An aspartate juts from a loop of the target, the addiction module toxin RelE, and two of the starting nanobody's binding loops meet around it. The rest of the site includes a strand with backbone available for pairing and a helix bearing both acidic and hydrophobic side chains. The structures and binding effects described here all come from computation, not experiment.

The target sequence: MDEKWKIELYENARGEKLVEEFFDSLEAKARLKINHAIELLETFGLEGGYPHVKKLIGSDLWEYRILGSDSIRIFYVSMTGKIFLILHGFKKKKQKTPTKEIRIAEGRLEEYIMRKKPKK

The starting nanobody: QVQLQESGGGLVQPGGSLRLSCAASGFTGRITMQSWVRQAPGEGREWVSSINLRTGRIYYDDSVKGRFTIARDNVKNTLYLLMDSLKSDDTAVYYCTTYWIIATTGQLEVVWGQGTQVTVSS

This is the structural model for those sequences.
Amino acid sequence: MDEKWKIELYENARGEKLVEEFFDSLEAKARLKINHAIELLETFGLEGGYPHVKKLIGSDLWEYRILGSDSIRIFYVSMTGKIFLILHGFKKKKQKTPTKEIRIAEGRLEEYIMRKKPKK
Amino acid sequence: QVQLQESGGGLVQPGGSLRLSCAASGFTGRITMQSWVRQAPGEGREWVSSINLRTGRIYYDDSVKGRFTIARDNVKNTLYLLMDSLKSDDTAVYYCTTYWIIATTGQLEVVWGQGTQVTVSS
């Protein structure tokens, strides 16, 4: 039996749960859609995002599109070892993803990589 | 097969200098970020320095800032750590790490070298 994928939500070095806080700020319907998207990723891995994901041009990030009137986007990376690291979520107001949101997620990935704590 | 090969470690007196090298081979996708990480006997791993290959930004831990310099030769695909004003506290095994995107899967992977010993003693 295939092991479930681990979903890790980004926390900064001070332990602030920035992604979880964004999810908790959403209306109930939007939160349910996110919970379902996460469940699909946990269960089916890379295929669990199909067809709602795309690779961002010029970045290492992937974008998961949560369908619905809220136009919610999630930036993440898939890591070897069956891990999805969710870095950032936002409500998209424009057709094109704002560069600001991409920069936030890229900075979080960089901080995650540089964090000094031993892995256990 | 991807490989990271460190070299240049050794025994040096306090105040001395060393140059570490990390030769990267077999990476068939885009390298995102390279780092030096060290581990002293009986201690956890400690991040030392990083270079982001997409942006060119360079970062140092406060304990090595001003003494160590990270550099990269893009032609040779080799990462360097130039260490000056070495102290006994710098004694550790130094590892090169590389985060890269595997071309066939799009997944982010970290690769570690085997390490090179740096010993600073009088």
């Amino acid at each position: 039996m295939d092991e479930k994928w681990k979903i890790e939500l980004y926390e900064n070095a001070r332990g602030e749960k920035l992604v979880e806080e964004f999810f908790d700020s959403l209306e109930a319907k939007a939160r349910l859609k996110i919970n379902h998207a996460i469940e699909l990723l946990e269960t089916f891995g890379l295929e669990g995002g199909y067809p709602h994901v795309k690779k961002l041009i010029g970045s290492d990030l992937w974008e998961y599109r949560i369908l619905g009137s809220d136009s919610i986007r999630i930036f993440y990376v898939s890591m070897t070892g069956k891990i999805f690291l969710i870095l950032h979520g936002f409500k998209k107001k424009k057709q094109k993803t704002p560069t600001k949101e991409i920069r936030i997620a890229e900075g979080r990935l960089e901080e995650y990589i540089m964090r000094k704590k031993p892995k256990k | 097969q991807v490989q990271l090969q460190e070299s240049g470690g050794g025994l040096v007196q306090p105040g001395g200098s060393l140059r570490l090298s990390c030769a990267a081979s077999g990476f068939t996708g885009r390298i995102t970020m390279q780092s030096w990480v060290r581990q002293a006997p009986g201690e956890g791993r400690e991040w030392v320095s990083s270079i982001n290959l997409r942006t060119g930004r360079i970062y140092y831990d406060d304990s090595v800032k001003g003494r160590f310099t990270i550099a990269r030769d893009n032609v040779k695909n080799t990462l360097y750590l130039l260490m000056d004003s070495l102290k006994s506290d710098d004694t550790a095994v130094y590892y090169c790490t590389t985060y890269w995107i595997i071309a066939t899967t799009g997944q982010l992977e970290v690769v570690w070298g085997q390490g090179t010993q740096v010993t600073v003693s009088s």

Residues are numbered sequentially along each chain, without an antibody numbering scheme. The aspartate is target Asp60, which meets binder Arg30 and Thr32 in CDR1 and Ile101 in CDR3. Further along CDR3, Leu108 pairs its backbone with target Ser78 and Thr80, while CDR1 and CDR2 lie against the target helix around Glu110, Ile113 and Met114. Each trial mutates the best design so far and is compared with it.

The first trial changes Ile101 to Gln in CDR3, and predicted binding is improved. Isoleucine simply rests against target Asp60, whereas glutamine hydrogen bonds to that residue's backbone and to target Lys55. An amide can both donate and accept hydrogen bonds, which probably suits this polar corner. Binder Leu108 also shifts, leaving target Met79 for Asp60, Val77 and Leu109. Gln101 is carried forward.

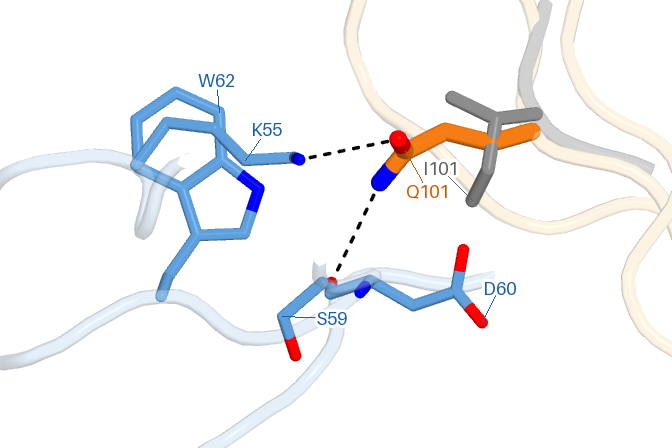
Ile101 to Gln, with the old side chain in gray, the new one in orange, and target Lys55, Ser59, Asp60 and Trp62 in blue. Only one of the repeated predictions is pictured each time, with dashes for its possible hydrogen bonds; the discussion ignores those that don't recur across predictions.

Next come Arg30 to Tyr in CDR1 and Tyr99 to Asp in CDR3, which together are expected to reduce affinity sharply. Arg30 had formed a salt bridge with target Asp60, and Tyr99 had leaned on target Ile113. The variant cannot be placed reliably, so its contacts are unknown. Losing a charge pair and putting an acid beside a hydrophobic residue are both plausible costs.

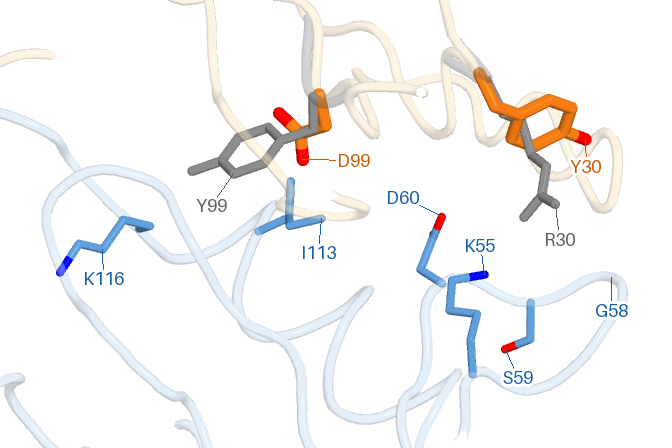
Arg30 to Tyr and Tyr99 to Asp, overlaid on the earlier design's pose near target Lys55, Asp60 and Ile113.

With Met33 to Asn in CDR1, the modelled interaction gets weaker. Methionine stretches across Glu110, Ile113 and Met114 on the target helix, but asparagine reaches only Ile113. A short, polar side chain seems a poor substitute for a long, flexible, hydrophobic one on this surface.

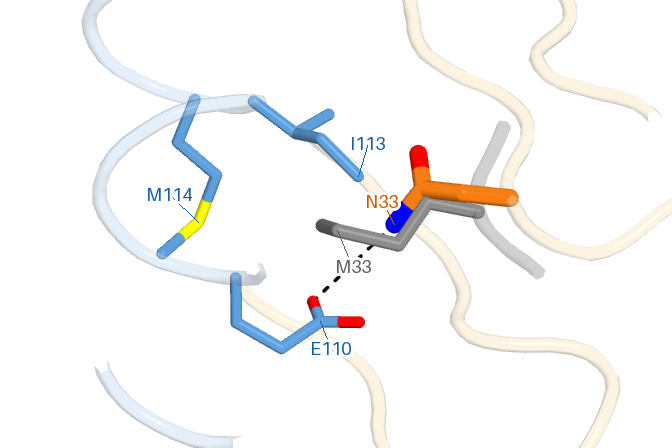
Met33 to Asn beside target Glu110, Ile113 and Met114.

Pairing Ser50 to Met in CDR2 with Gln101 to Tyr is expected to give a weaker binder. Met50 adds target Ile113 to serine's contact with Met114, although binder Met33 loses its own hold on Met114. Tyr101 lies against target Asp60 without glutamine's hydrogen bonds, and binder Thr32 lets go of Asp60. The lost polar contacts may outweigh the added packing, but either mutation could be responsible.

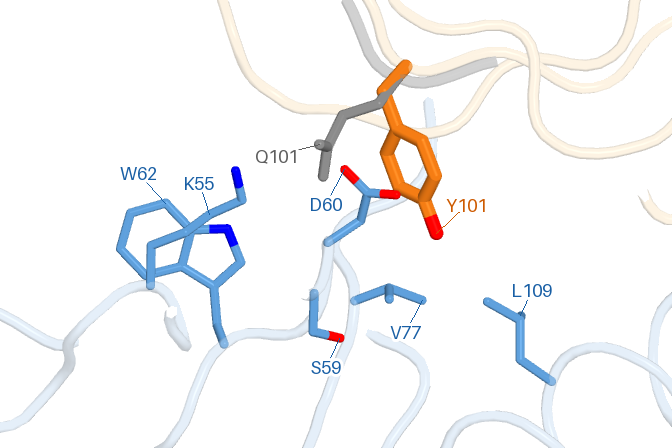
Gln101 to Tyr among target Lys55, Ser59, Asp60 and Trp62.

Two CDR3 mutations, Tyr99 to Ile and Gln107 to Ile, are together expected to enhance affinity. Position 99 touches target Ile113 before and after. Position 107 gives up hydrogen bonds to target Ser78 and the Met79 backbone, and now nestles against Leu46, Ser78, Met79 and Thr80, a patch that may prefer a hydrophobic side chain. Elsewhere, binder Arg30 gains contacts with target Gly58 and Ser59, and framework Arg45 reaches target Pro118. The credit cannot be divided, and both mutations are kept.

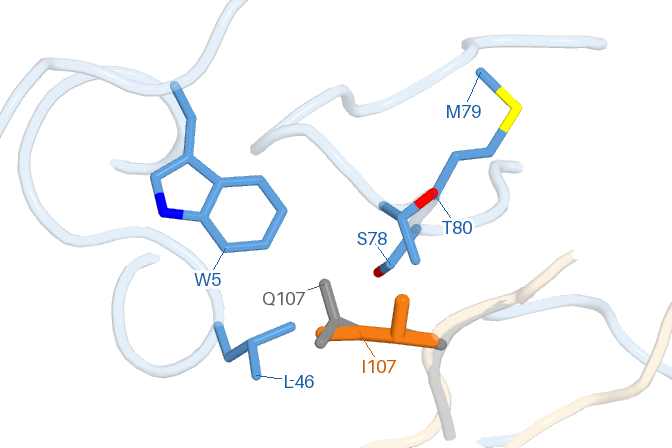
Gln107 to Ile with target Trp5, Leu46, Ser78, Met79 and Thr80.

Changing Ile107 to His leaves predicted binding greatly reduced. Histidine touches target Trp5 and Leu46 and hydrogen bonds to Ser78, but it loses isoleucine's packing along Ser78, Met79 and Thr80. Binder Arg45 also parts from target Pro118. This single mutation suggests that a snug nonpolar fit at 107 is worth more than a hydrogen bond.

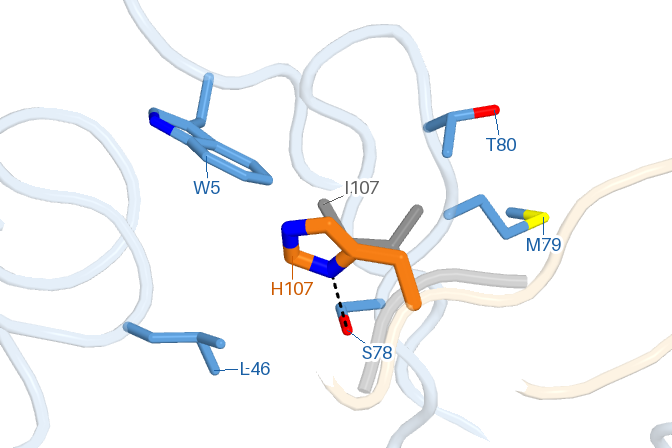
Ile107 to His with target Trp5, Leu46, Ser78, Met79 and Thr80.

The next trial combines Gln101 to Phe with Ile107 to Gln, and the modelled interaction gets much weaker. Phenylalanine still touches target Lys55, but its ring cannot replace the hydrogen bonds to Lys55 and the Asp60 backbone. Gln107 regains its bond to target Ser78 while losing contact with Met79. A nonpolar group now occupies a polar spot and vice versa, so both mutations may contribute.

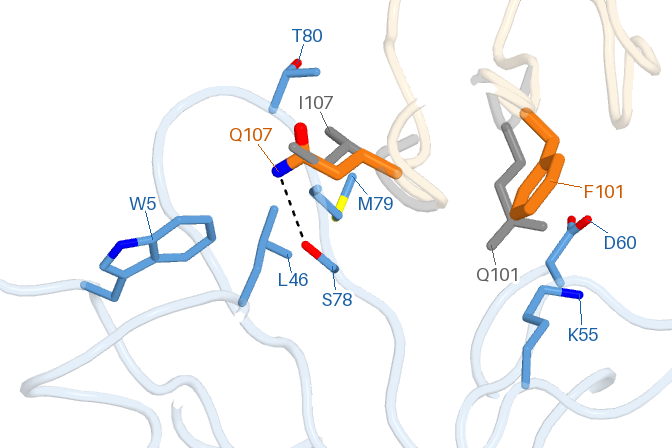
Gln101 to Phe and Ile107 to Gln, with target Leu46, Lys55, Asp60, Ser78, Met79 and Thr80.

Val110 to Glu, near the end of CDR3, is expected to make a stronger binder. Valine has no lasting contact with the target, while the longer, negatively charged glutamate forms a salt bridge with target Lys117. Binder Ser35 gains a hydrogen bond to the same lysine, and binder Met33 and Trp47 pick up target Ile113 and Lys119, respectively. The likely benefit is that an idle position now complements the target's lysine-rich tail. The mutation joins the best design so far.

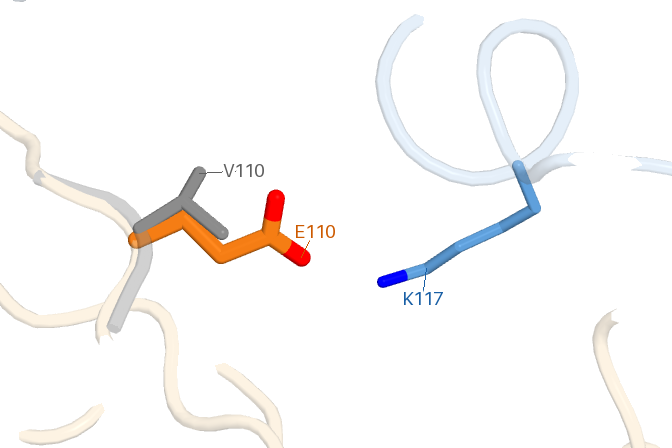
Val110 to Glu beside target Lys117.

After Ile99 to Val, predicted binding is essentially unchanged. Both branched side chains touch target Ile113, so isoleucine's extra carbon appears to add little. Ile99 stays.

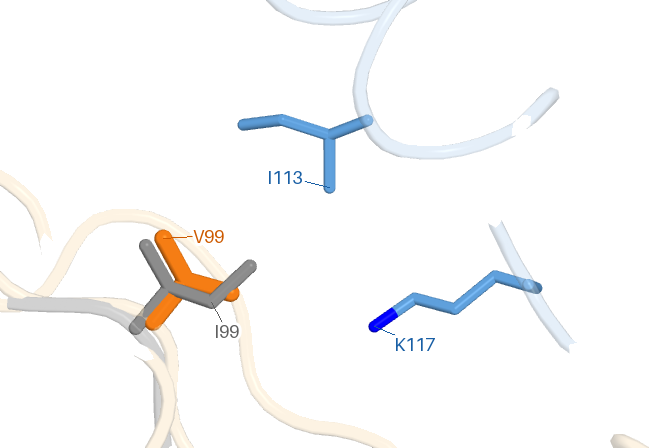
Ile99 to Val near target Ile113 and Lys117.

In CDR2, Arg57 to Tyr is expected to leave affinity about where it is. Arginine lies against target Glu110 and forms a salt bridge with it, whereas tyrosine finds no steady partner. That bridge may be dispensable because binder Asn52 and Tyr59 also hydrogen bond to the same glutamate. Arg57 is retained.

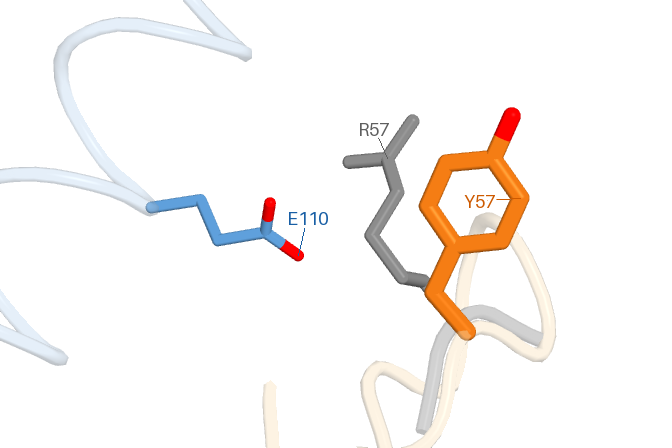
Arg57 to Tyr beside target Glu110.

When Ser50 to Phe accompanies Ile99 to Asn, predicted binding is reduced. Locally, contacts grow: Phe50 touches target Glu110 as well as Met114, and Asn99 keeps target Ile113 while hydrogen bonding to Lys117. Across the interface, however, binder Arg30 loses its salt bridge with target Asp60 and its contacts with Gly58 and Ser59. Perhaps the new side chains nudge the nanobody into a position that serves this loop less well.

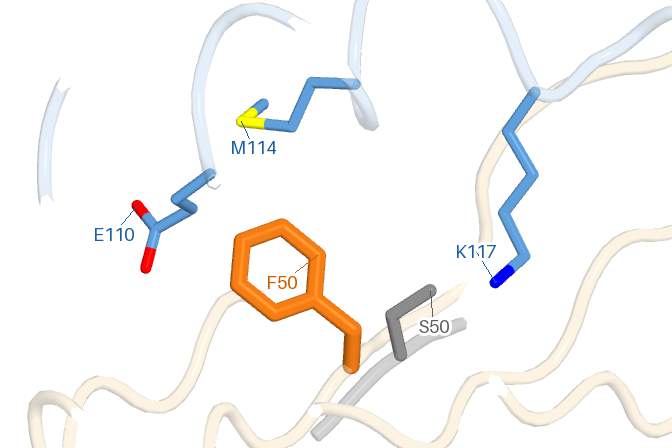
Ser50 to Phe with target Glu110, Met114 and Lys117.

Thr105 to Val and Glu109 to Leu, both in CDR3, are expected to reduce affinity. Either residue at 105 only grazes target Leu46 and Trp62, and either residue at 109 rests on target Thr80. Both mutations remove polar groups, but the contacts do not explain the result.

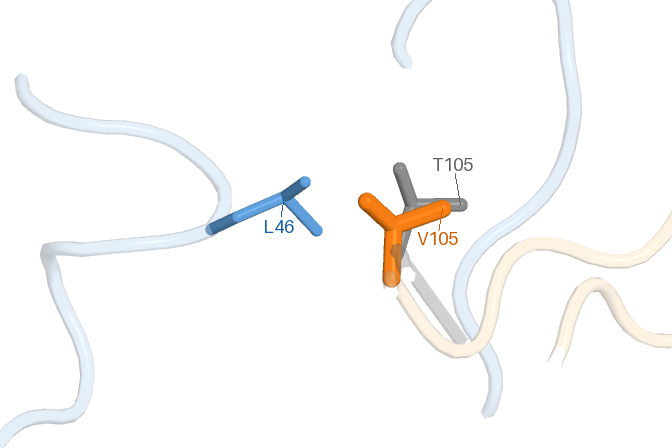
Thr105 to Val near target Leu46.

The modelled interaction holds about steady with Leu108 to Val in CDR3. The shorter side chain loses target Val77 and Leu109 but still touches Asp60, and the backbone hydrogen bonds to target Ser78 and Thr80 persist. Valine is hydrophobic and comfortable in strands, which may be enough here. The best design so far keeps leucine.

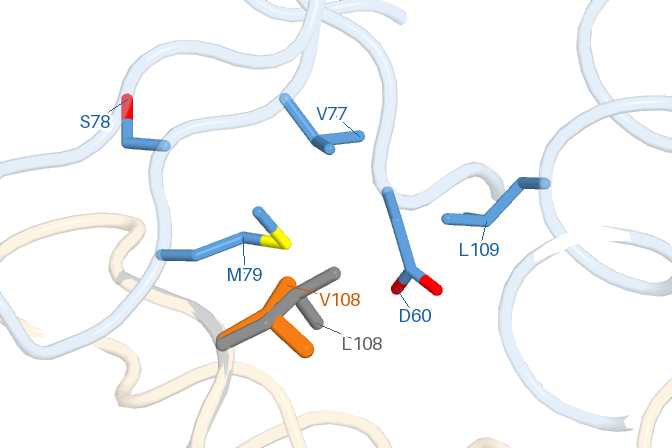
Leu108 to Val among target Asp60, Val77, Ser78, Met79 and Leu109.

A variant with Asn52 to Thr in CDR2 and Ile99 to Val is expected to be a comparable binder. Thr52 stays against target Glu110 but lacks asparagine's hydrogen bond, and Val99 again touches target Ile113. Since Val99 alone makes little difference, that hydrogen bond also looks expendable. Neither mutation is adopted.

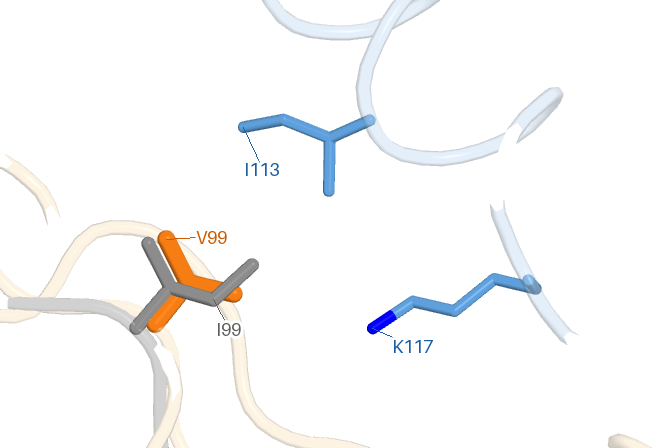
Ile99 to Val with target Ile113 and Lys117.

With Ser50 to Glu and Leu108 to His, predicted binding is severely reduced. No trustworthy pose emerges, leaving only the old contacts as clues. Ser50 had faced target Met114, and Leu108 had reached target Val77 and Leu109. Both mutations bring charged or polar groups to hydrophobic neighbors, which could be the difficulty.

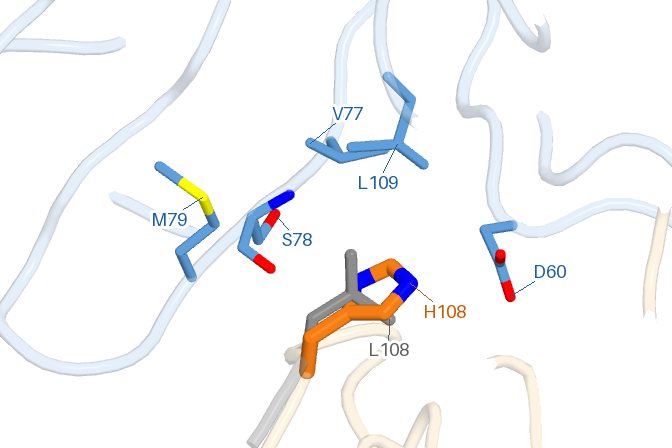
Leu108 to His, overlaid on the earlier design's pose near target Asp60, Val77 and Leu109.

Combining Arg30 to Tyr with Leu108 to Asn is expected to produce a far weaker binder. Tyr30 keeps the hydrogen bond to the backbone of target Gly58 and lies along that loop, but it cannot form the salt bridge with Asp60. Asn108 preserves the backbone pairing and adds a hydrogen bond to the backbone of target Ser78, yet no longer contacts Asp60, Val77 or Leu109. Backbone pairing alone appears insufficient, though the costs of lost charge and lost packing cannot be separated.

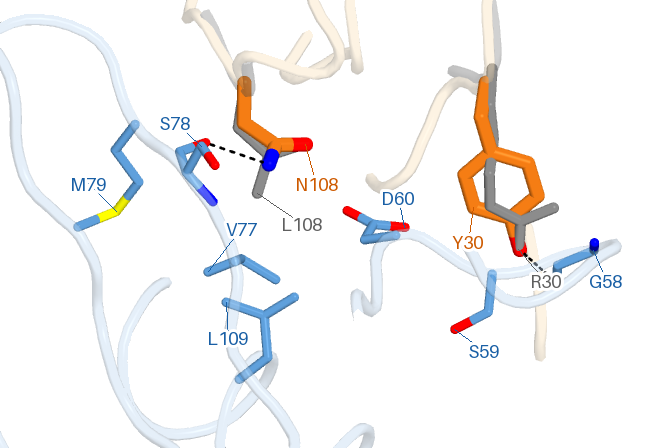
Arg30 to Tyr and Leu108 to Asn, with target Gly58, Ser59, Asp60, Val77, Ser78 and Leu109.

Asn52 to Met is tried alongside Leu108 to Glu, and the modelled interaction gets far weaker. The variant's placement is too uncertain to read contacts from. Methionine lacks the amide that bonded to target Glu110, though threonine manages without it. Glutamate at 108 would put a negative charge near target Asp60 and the hydrophobic Val77 and Leu109. That seems the likelier problem, but methionine's bulk cannot be excluded.

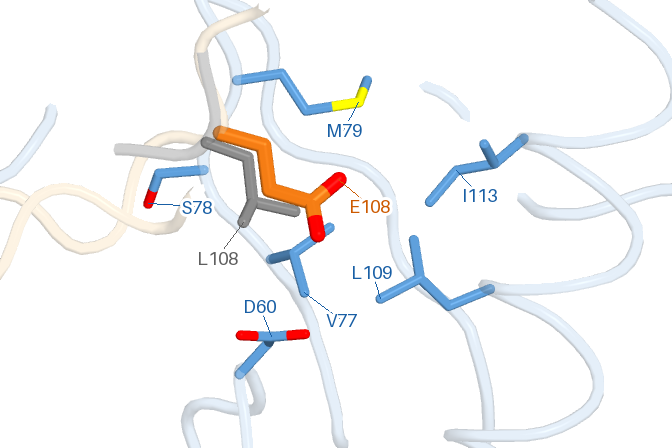
Leu108 to Glu, overlaid on the earlier design's pose near target Asp60, Val77, Leu109 and Ile113.

The best design of the series carries Tyr99 to Ile, Ile101 to Gln, Gln107 to Ile and Val110 to Glu, all in CDR3. It is expected to be a much stronger binder than the starting nanobody, and its interface is predicted with confidence.

Its sequence: QVQLQESGGGLVQPGGSLRLSCAASGFTGRITMQSWVRQAPGEGREWVSSINLRTGRIYYDDSVKGRFTIARDNVKNTLYLLMDSLKSDDTAVYYCTTIWQIATTGILEEVWGQGTQVTVSS

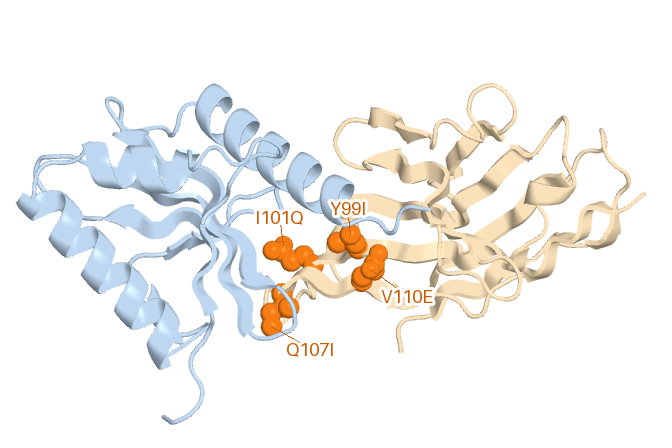
The whole final complex, with the target in pale blue, the binder in pale orange and the side chains that differ from the start as orange spheres.

Against this target, the predictions favor a CDR3 that pairs its backbone with target Ser78 and Thr80 and supports that pairing with hydrophobic side chains: isoleucine at binder position 107, and leucine or valine at 108. Around target Asp60 and Lys55 they favor polar partners, namely glutamine at binder position 101 and probably arginine at 30, although that arginine is only ever replaced alongside another mutation. An acid at binder position 110 complements target Lys117.

Along the target helix, the models prefer a long hydrophobic side chain such as binder Met33 over Ile113 and Met114, and accept isoleucine or valine at binder position 99. Individual polar contacts to target Glu110 look more negotiable. The changes to avoid are polar or charged residues at binder positions 107 and 108, a short polar residue at 33, and hydrophobic or aromatic residues at 101. Position 50 is safest left small, with the caveat that the evidence there, as for polar residues at 108 and aromatics at 101, comes entirely from paired mutations.